# Shaping a nanobody against a RelE/StbE toxin

The surface this nanobody covers is a stretch of beta strands bordered by loops and helices. It belongs to a bacterial mRNA interferase toxin of the RelE/StbE family, part of a type II toxin-antitoxin system.

Target sequence: MAWTIEYDEEAVRDLKKLDRRAQREILDYMGQRIGRAEDPRSFGKPLRHSKFGLWRYRVRDYRIICQLQQAKLIVLVVAVGHRSNVYAD

Starting nanobody: EVQVVESGGGLVQPGGSLRLSCAASGFSLGLPGVLVAWYRQAPGNQHERVAIITRSGSANYRDSVKGRFTISRDNAKNTGYLQMNSLKSEDTAVYYCATIRLSRSDGEPDEVYWGQGTQVTVSS

In silico complex, binder last:
């Protein structure tokens, strides 16, 4: 297990808007699936058209945007959103 | 129309300092999900990320500039900054600012806006 999962303050605020089940599912996915991966790029997809090191994961109806910091082996979660056409309350 | 304009480049001796500015117009840096990044490209090389900062101020740096460069942003002035100290000849490049607007919904695209670049030359 090589990569550490960290959360930006804005992503923490995004998570706090979700119910506790959603929060737990996202935290578990990031910690147990992505954080245990030999390479977090084996899951998810890169954001389009640029090499910003930004990566997208999906958990059920949620979109999780991360900055992959390869030199530090850190996955920094920078945004969490709902997949629907409306933002989650 | 969205625009990003860099300024503050120039010629400086090794060990010197420069402060680059990245002025955005046509959208607010204070919107949720907006990141600011600095990239550079020396002749014959690919673009390389120098630094990136989240809306809340979490910064990450390329190892070769860590401790010498500081990225910051002033959302009220709609401007990002790169303070470059202890400059070395290997820092010579065109520096580009990028703003990245992350969508909170999968139904809306993420947006990336680049400036035209500002030259930084570190030479004796």
């Amino acid at each position: 297990m090589a990569w550490t999962i960290e959360y930006d303050e804005e992503a923490v605020r995004d998570l706090k808007k979700l119910d506790r089940r959603a929060q737990r599912e996202i935290l578990d996915y990031m910690g147990q699936r992505i954080g245990r991966a030999e390479d977090p790029r084996s899951f998810g997809k890169p954001l389009r058209h640029s090499k910003f090191g930004l990566w997208r994961y999906r958990v059920r109806d949620y979109r999780i945007i991360c900055q992959l910091q390869q030199a530090k082996l850190i996955v920094l979660v920078v945004a969490v959103g709902h997949r629907s056409n409306v933002y989650a309350d | 129309e969205v625009q990003v304009v860099e300024s503050g480049g120039g010629l400086v001796q090794p060990g010197g300092s420069l402060r680059l500015s990245c002025a955005a117009s046509g959208f607010s840096l204070g919107l949720p999900g907006v990141l600011v990044a600095w990239y550079r490209q020396a002749p014959g090389n690919q673009h390389e990320r120098v630094a990136i900062i989240t809306r809340s101020g979490s910064a990450n740096y390329r190892d070769s500039v860590k401790g010498r460069f500081t990225i910051s942003r002033d959302n009220a002035k709609n401007t990002g900054y790169l303070q470059m100290n202890s400059l070395k000849s290997e820092d010579t490049a065109v520096y580009y600012c990028a703003t990245i607007r992350l969508s909170r919904s999968d139904g809306e695209p993420d947006e990336v806006y680049w400036g035209q670049g500002t030259q930084v030359t570190v030479s004796s």

All structures are computed, and every verdict on binding is a prediction from a modeled interface, not a measurement. Numbering runs sequentially along each chain rather than by an antibody scheme. Each candidate makes swaps in the current lead, the best nanobody so far.

## The CDR1 and CDR3 loops

Problem: What happens when CDR3 takes R104T and D106R?

Solution: Predicted binding is reduced, so the start remains the current lead. The swaps move a positive charge and remove a negative one, but neither design docks reliably enough for contacts to explain the result.

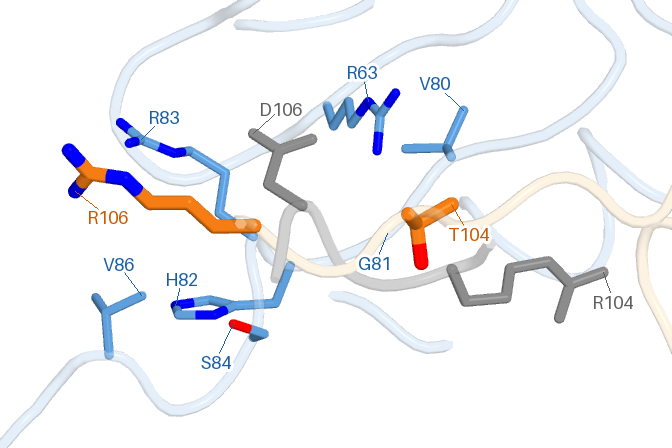
R104T and D106R near target R63, H82 and R83, with old side chains gray, new ones orange and target residues blue. Here and below, any dashes link polar atoms that lie close in one sampled model; a bond that most other predictions lack is treated as absent in the text.

Problem: How does a bulkier CDR1 side chain, L35W, fare?

Solution: Predicted affinity is lower. The nanobody still has no dependable placement, leaving the cause unclear, and L35 stays.

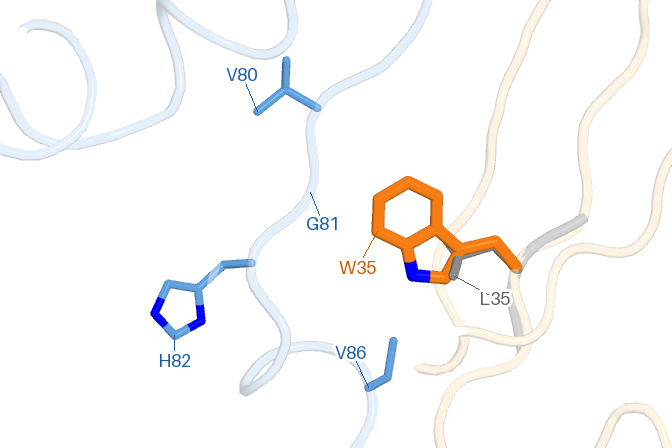
L35W with target V80, H82 and V86.

Problem: What do two phenylalanines, L31F in CDR1 and R104F in CDR3, do?

Solution: This candidate is far more likely to bind, by the model, and becomes the current lead. A defined complex appears, with binder F31 against target D89 and binder F104 among target R63, I65, A79, V80, G81 and Y87. That largely nonpolar pocket plausibly suits a ring better than a charge, though this candidate cannot separate the two swaps.

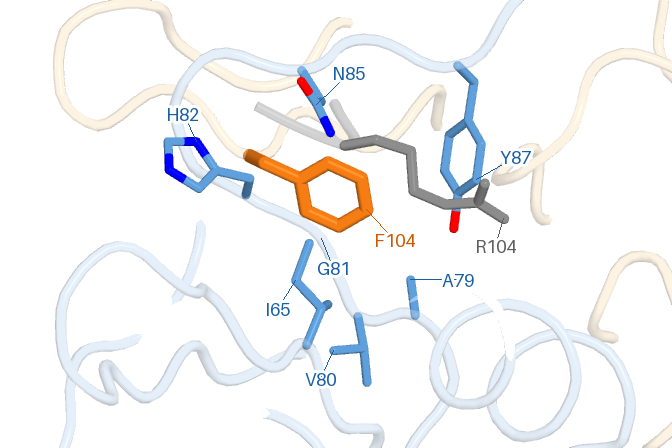
R104F with target I65, A79, V80 and Y87.

Problem: What follows from L102M, F104Y and V112T, all in CDR3?

Solution: Predicted affinity is much lower, and the swaps are dropped. In the current lead, L102 touches target I65, F104 fills the pocket and V112 meets target H49. The more polar candidate has no reliable placement.

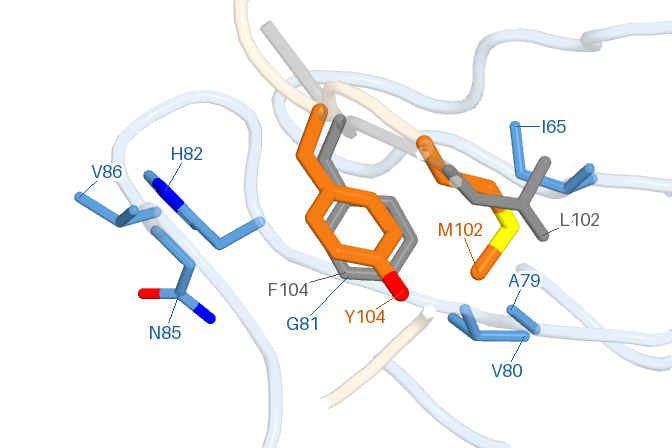
F104Y and L102M with target I65, A79 and V80.

Problem: And L102M alone?

Solution: It is predicted to bind far more weakly, so L102 stays. This swap suffices to unsettle the complex, suggesting that branched leucine fits against target I65 better than longer, flexible methionine.

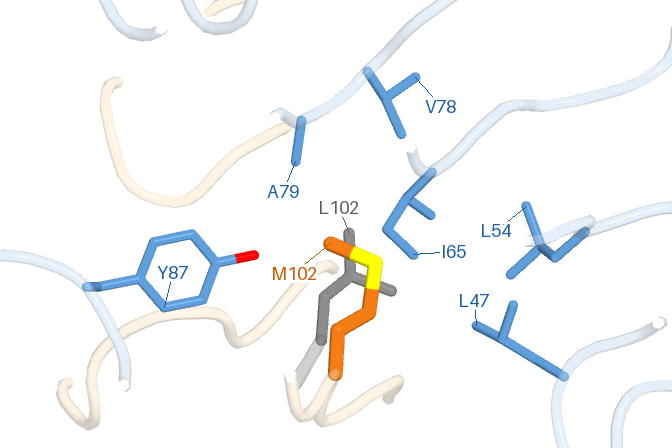
L102M with target L54, I65 and V78.

Problem: What does G107Q do in CDR3?

Solution: Predicted binding is improved, and Q107 joins the current lead. Neither residue keeps a lasting contact with the target, so contacts do not explain the gain.

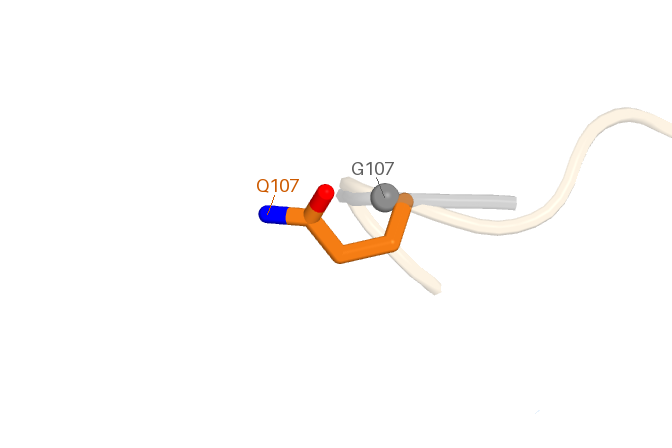
G107Q, with no target residue near enough to draw.

Problem: How does F31L in CDR1 fare alongside I100L and R101W in CDR3?

Solution: The candidate is much less likely to bind, by the model, and is set aside. Beforehand, binder F31 has no persistent contact, I100 grazes target S50 and R101 lies against target Y87. Afterward the docking is uncertain, and no single swap can be blamed.

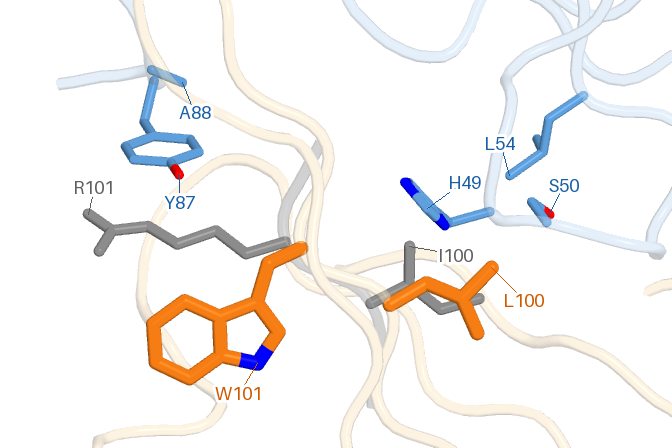
I100L and R101W with target S50 and Y87.

## CDR2 and the flank of CDR3

Problem: What comes of adding a methyl group in CDR2 with S58T?

Solution: Predicted affinity is lower, and the current lead stands. Both residues hydrogen-bond to target D8. Threonine also touches target L76, and binder D110 gains contact with target L47, so the contacts offer no clear reason for the decline.

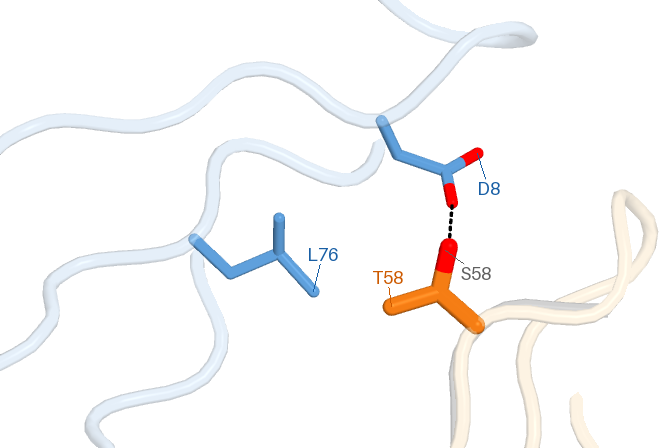
S58T with target D8 and L76.

Problem: What if S58T comes with P109E in CDR3?

Solution: The pair is predicted to bind more tightly, and both are carried forward. Binder T58 keeps the bond to target D8, while position 109 moves from target H49 to R48. Binder P32 shifts from target D89 to Y87, and binder L35 and R101 lose contacts. Since S58T alone does worse, P109E probably drives the gain, perhaps because glutamate suits this basic region.

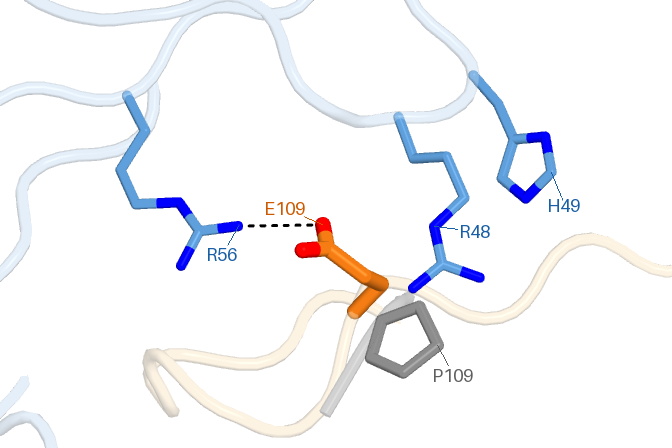
P109E with target R48, H49 and R56.

Problem: What results from T54N and T58H in CDR2 plus E109Q in CDR3?

Solution: Predicted binding is sharply reduced, and none is kept. The swaps replace two hydroxyls that bond to target D8 and neutralize the charge beside target R48. Any of these might explain why the complex becomes ill-defined.

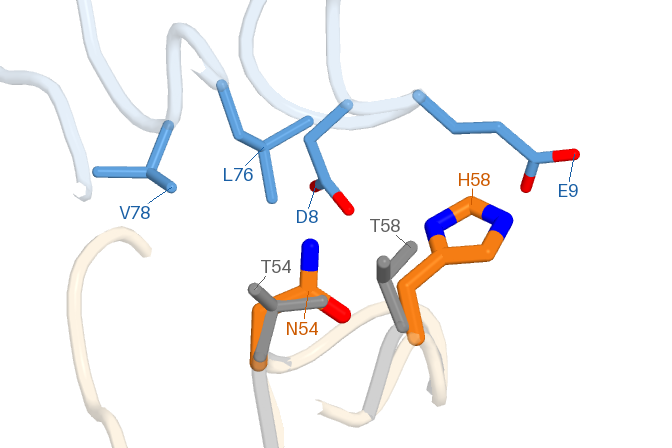
T54N and T58H with target D8 and L76.

## The pocket and the neighboring helix

Problem: How do G33F in CDR1 and F104Y and D110M in CDR3 fare?

Solution: Predicted affinity is far lower, so the current lead holds. There, the G33 backbone bonds to target E10, F104 occupies the pocket and D110 rests on target L47. The candidate cannot be placed reliably; added bulk may be responsible, but the swaps are not separated.

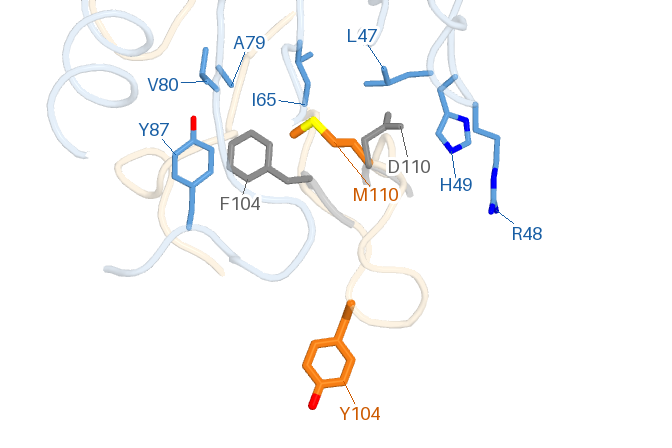
F104Y and D110M with target L47, I65 and Y87.

Problem: What about F104H, D106W and D110Q in CDR3?

Solution: This candidate is predicted to bind much more weakly and is dropped. Binder H104, W106 and Q110 all form hydrogen bonds to the target backbone. However, position 104 loses target I65 and A79, binder S105 loses its bond to target R56, and D106's salt bridges to target R58, R63 and R83 vanish. The new bonds apparently cannot repay the lost packing and charge pairing.

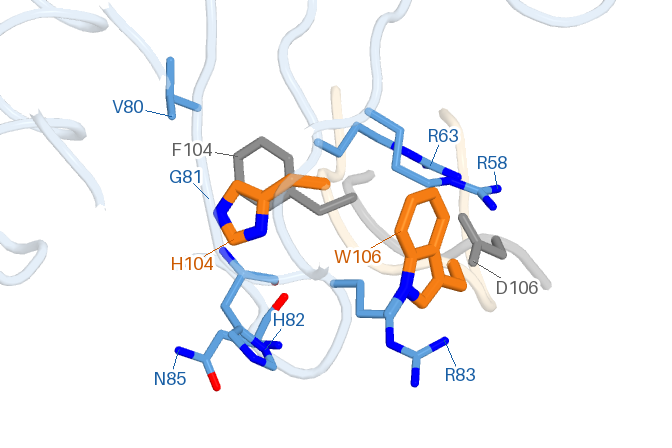
F104H and D106W with target R58, R63, H82 and R83.

Problem: What does G33S do in CDR1?

Solution: Predicted binding is essentially unchanged, and G33 stays. The bond to target E10 survives, as it uses the binder's backbone. Gains elsewhere, including binder L35 against target L54, may offset losses such as binder R55's salt bridge to target E10.

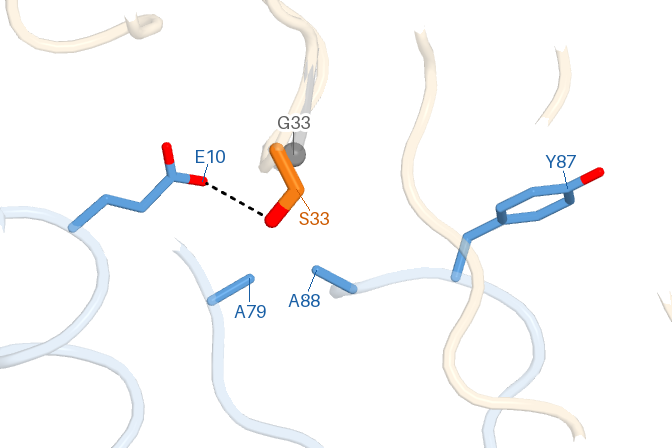
G33S with target E10, A79 and Y87.

Problem: What happens with F104R alone, restoring the original CDR3 residue?

Solution: Binding becomes far less likely, by the model, and F104 is retained. The defined complex disappears with this single swap, isolating the ring's importance. Arginine probably suits neither the pocket's nonpolar lining nor the positive charge of target R63.

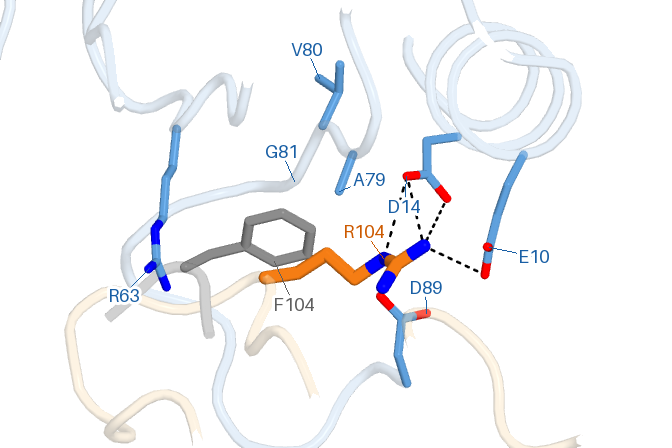
F104R with target R63, A79 and V80.

## The charged edges

Problem: What do N60D in CDR2 and E108D and D110L in CDR3 bring?

Solution: Predicted affinity is higher, and all three enter the current lead. Binder D60 keeps the contact with target Q69 and adds a salt bridge to target K72. L110 offers target L47 a nonpolar partner in place of aspartate, while position 108 stays without a lasting contact. Binder E109 gains a salt bridge to target K45 and a bond to target R48's backbone. The credit cannot be divided among the swaps.

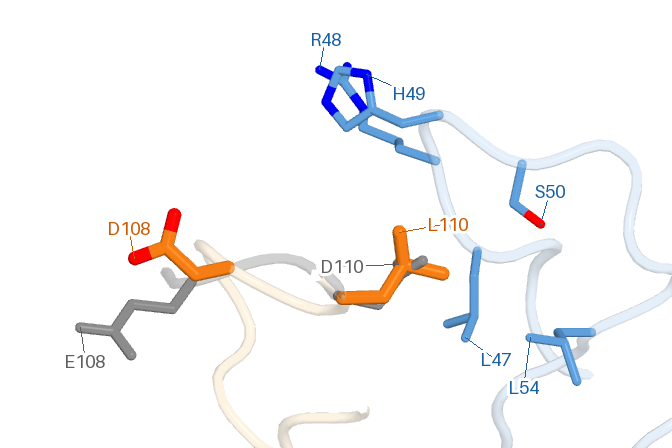
D110L and E108D with target L47, R48 and H49.

Problem: How does CDR2 respond to T54S and D60T?

Solution: Predicted binding is greatly reduced, and neither is kept. Binder S54 still bonds to target D8 but loses threonine's packing. T60 trades the salt bridge with target K72 for hydrogen bonds to target Q67 and Q69, and binder E109 loses target K45. Lost charge pairs and packing may both matter.

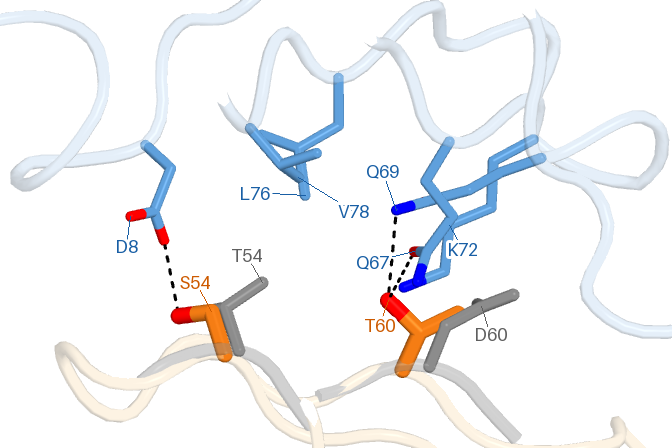
D60T and T54S with target D8, Q67, Q69 and K72.

Problem: What is the effect of F104S and E109Y in CDR3?

Solution: The candidate is predicted to bind far more weakly and is set aside. No dependable complex remains. Serine is probably too small for the pocket, and tyrosine cannot reproduce E109's salt bridges to target K45 and R56.

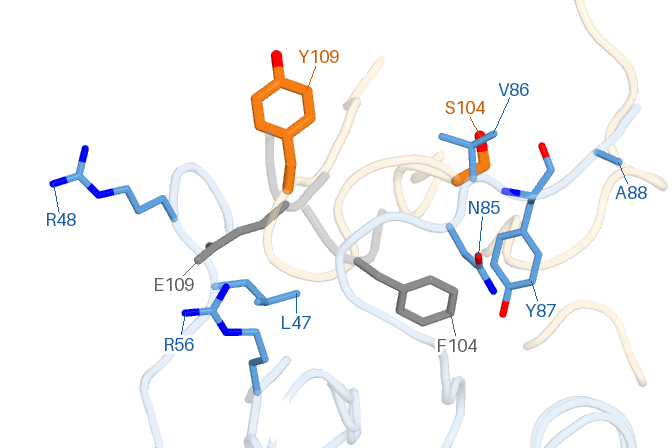
F104S and E109Y with target R48, R56 and Y87.

## The whole interface

The best design carries L31F, S58T, N60D, R104F, G107Q, E108D, P109E and D110L, and its predicted affinity is far higher than the start's.

Final nanobody: EVQVVESGGGLVQPGGSLRLSCAASGFSLGFPGVLVAWYRQAPGNQHERVAIITRSGTADYRDSVKGRFTISRDNAKNTGYLQMNSLKSEDTAVYYCATIRLSFSDQDELEVYWGQGTQVTVSS

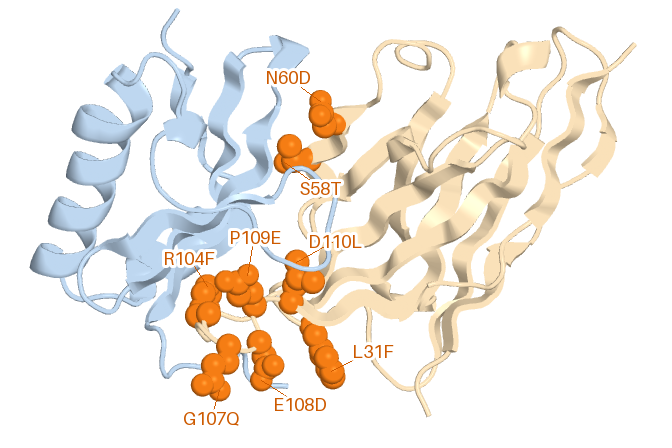
The final complex, with the target pale blue, the binder pale orange and side chains that differ from the start as orange spheres.

The predictions favor a nonpolar center on the binder: phenylalanine at 104 in the pocket, and leucine at 102 against target I65. Single swaps support both. Binder A37, Y39, A98, I100, V112 and W114 also surround target F52, although no candidate tests that cluster alone.

Around this center, the favored designs pair acids with the target's bases: binder D60 with K72, D106 with R56 and R63, and E109 with K45 and R56. Small hydroxyl side chains at binder 54, 56 and 58 bond to target D8, and leucine at 110 covers target L47. Glycine or serine serves at binder 33. Much of this evidence comes from combined swaps and is less certain.

The predictions disfavor methionine at 102 and arginine at 104, and every candidate that replaces F104 fares much worse. They also caution against trading salt bridges for hydrogen bonds, or assuming that an extra contact means a better design.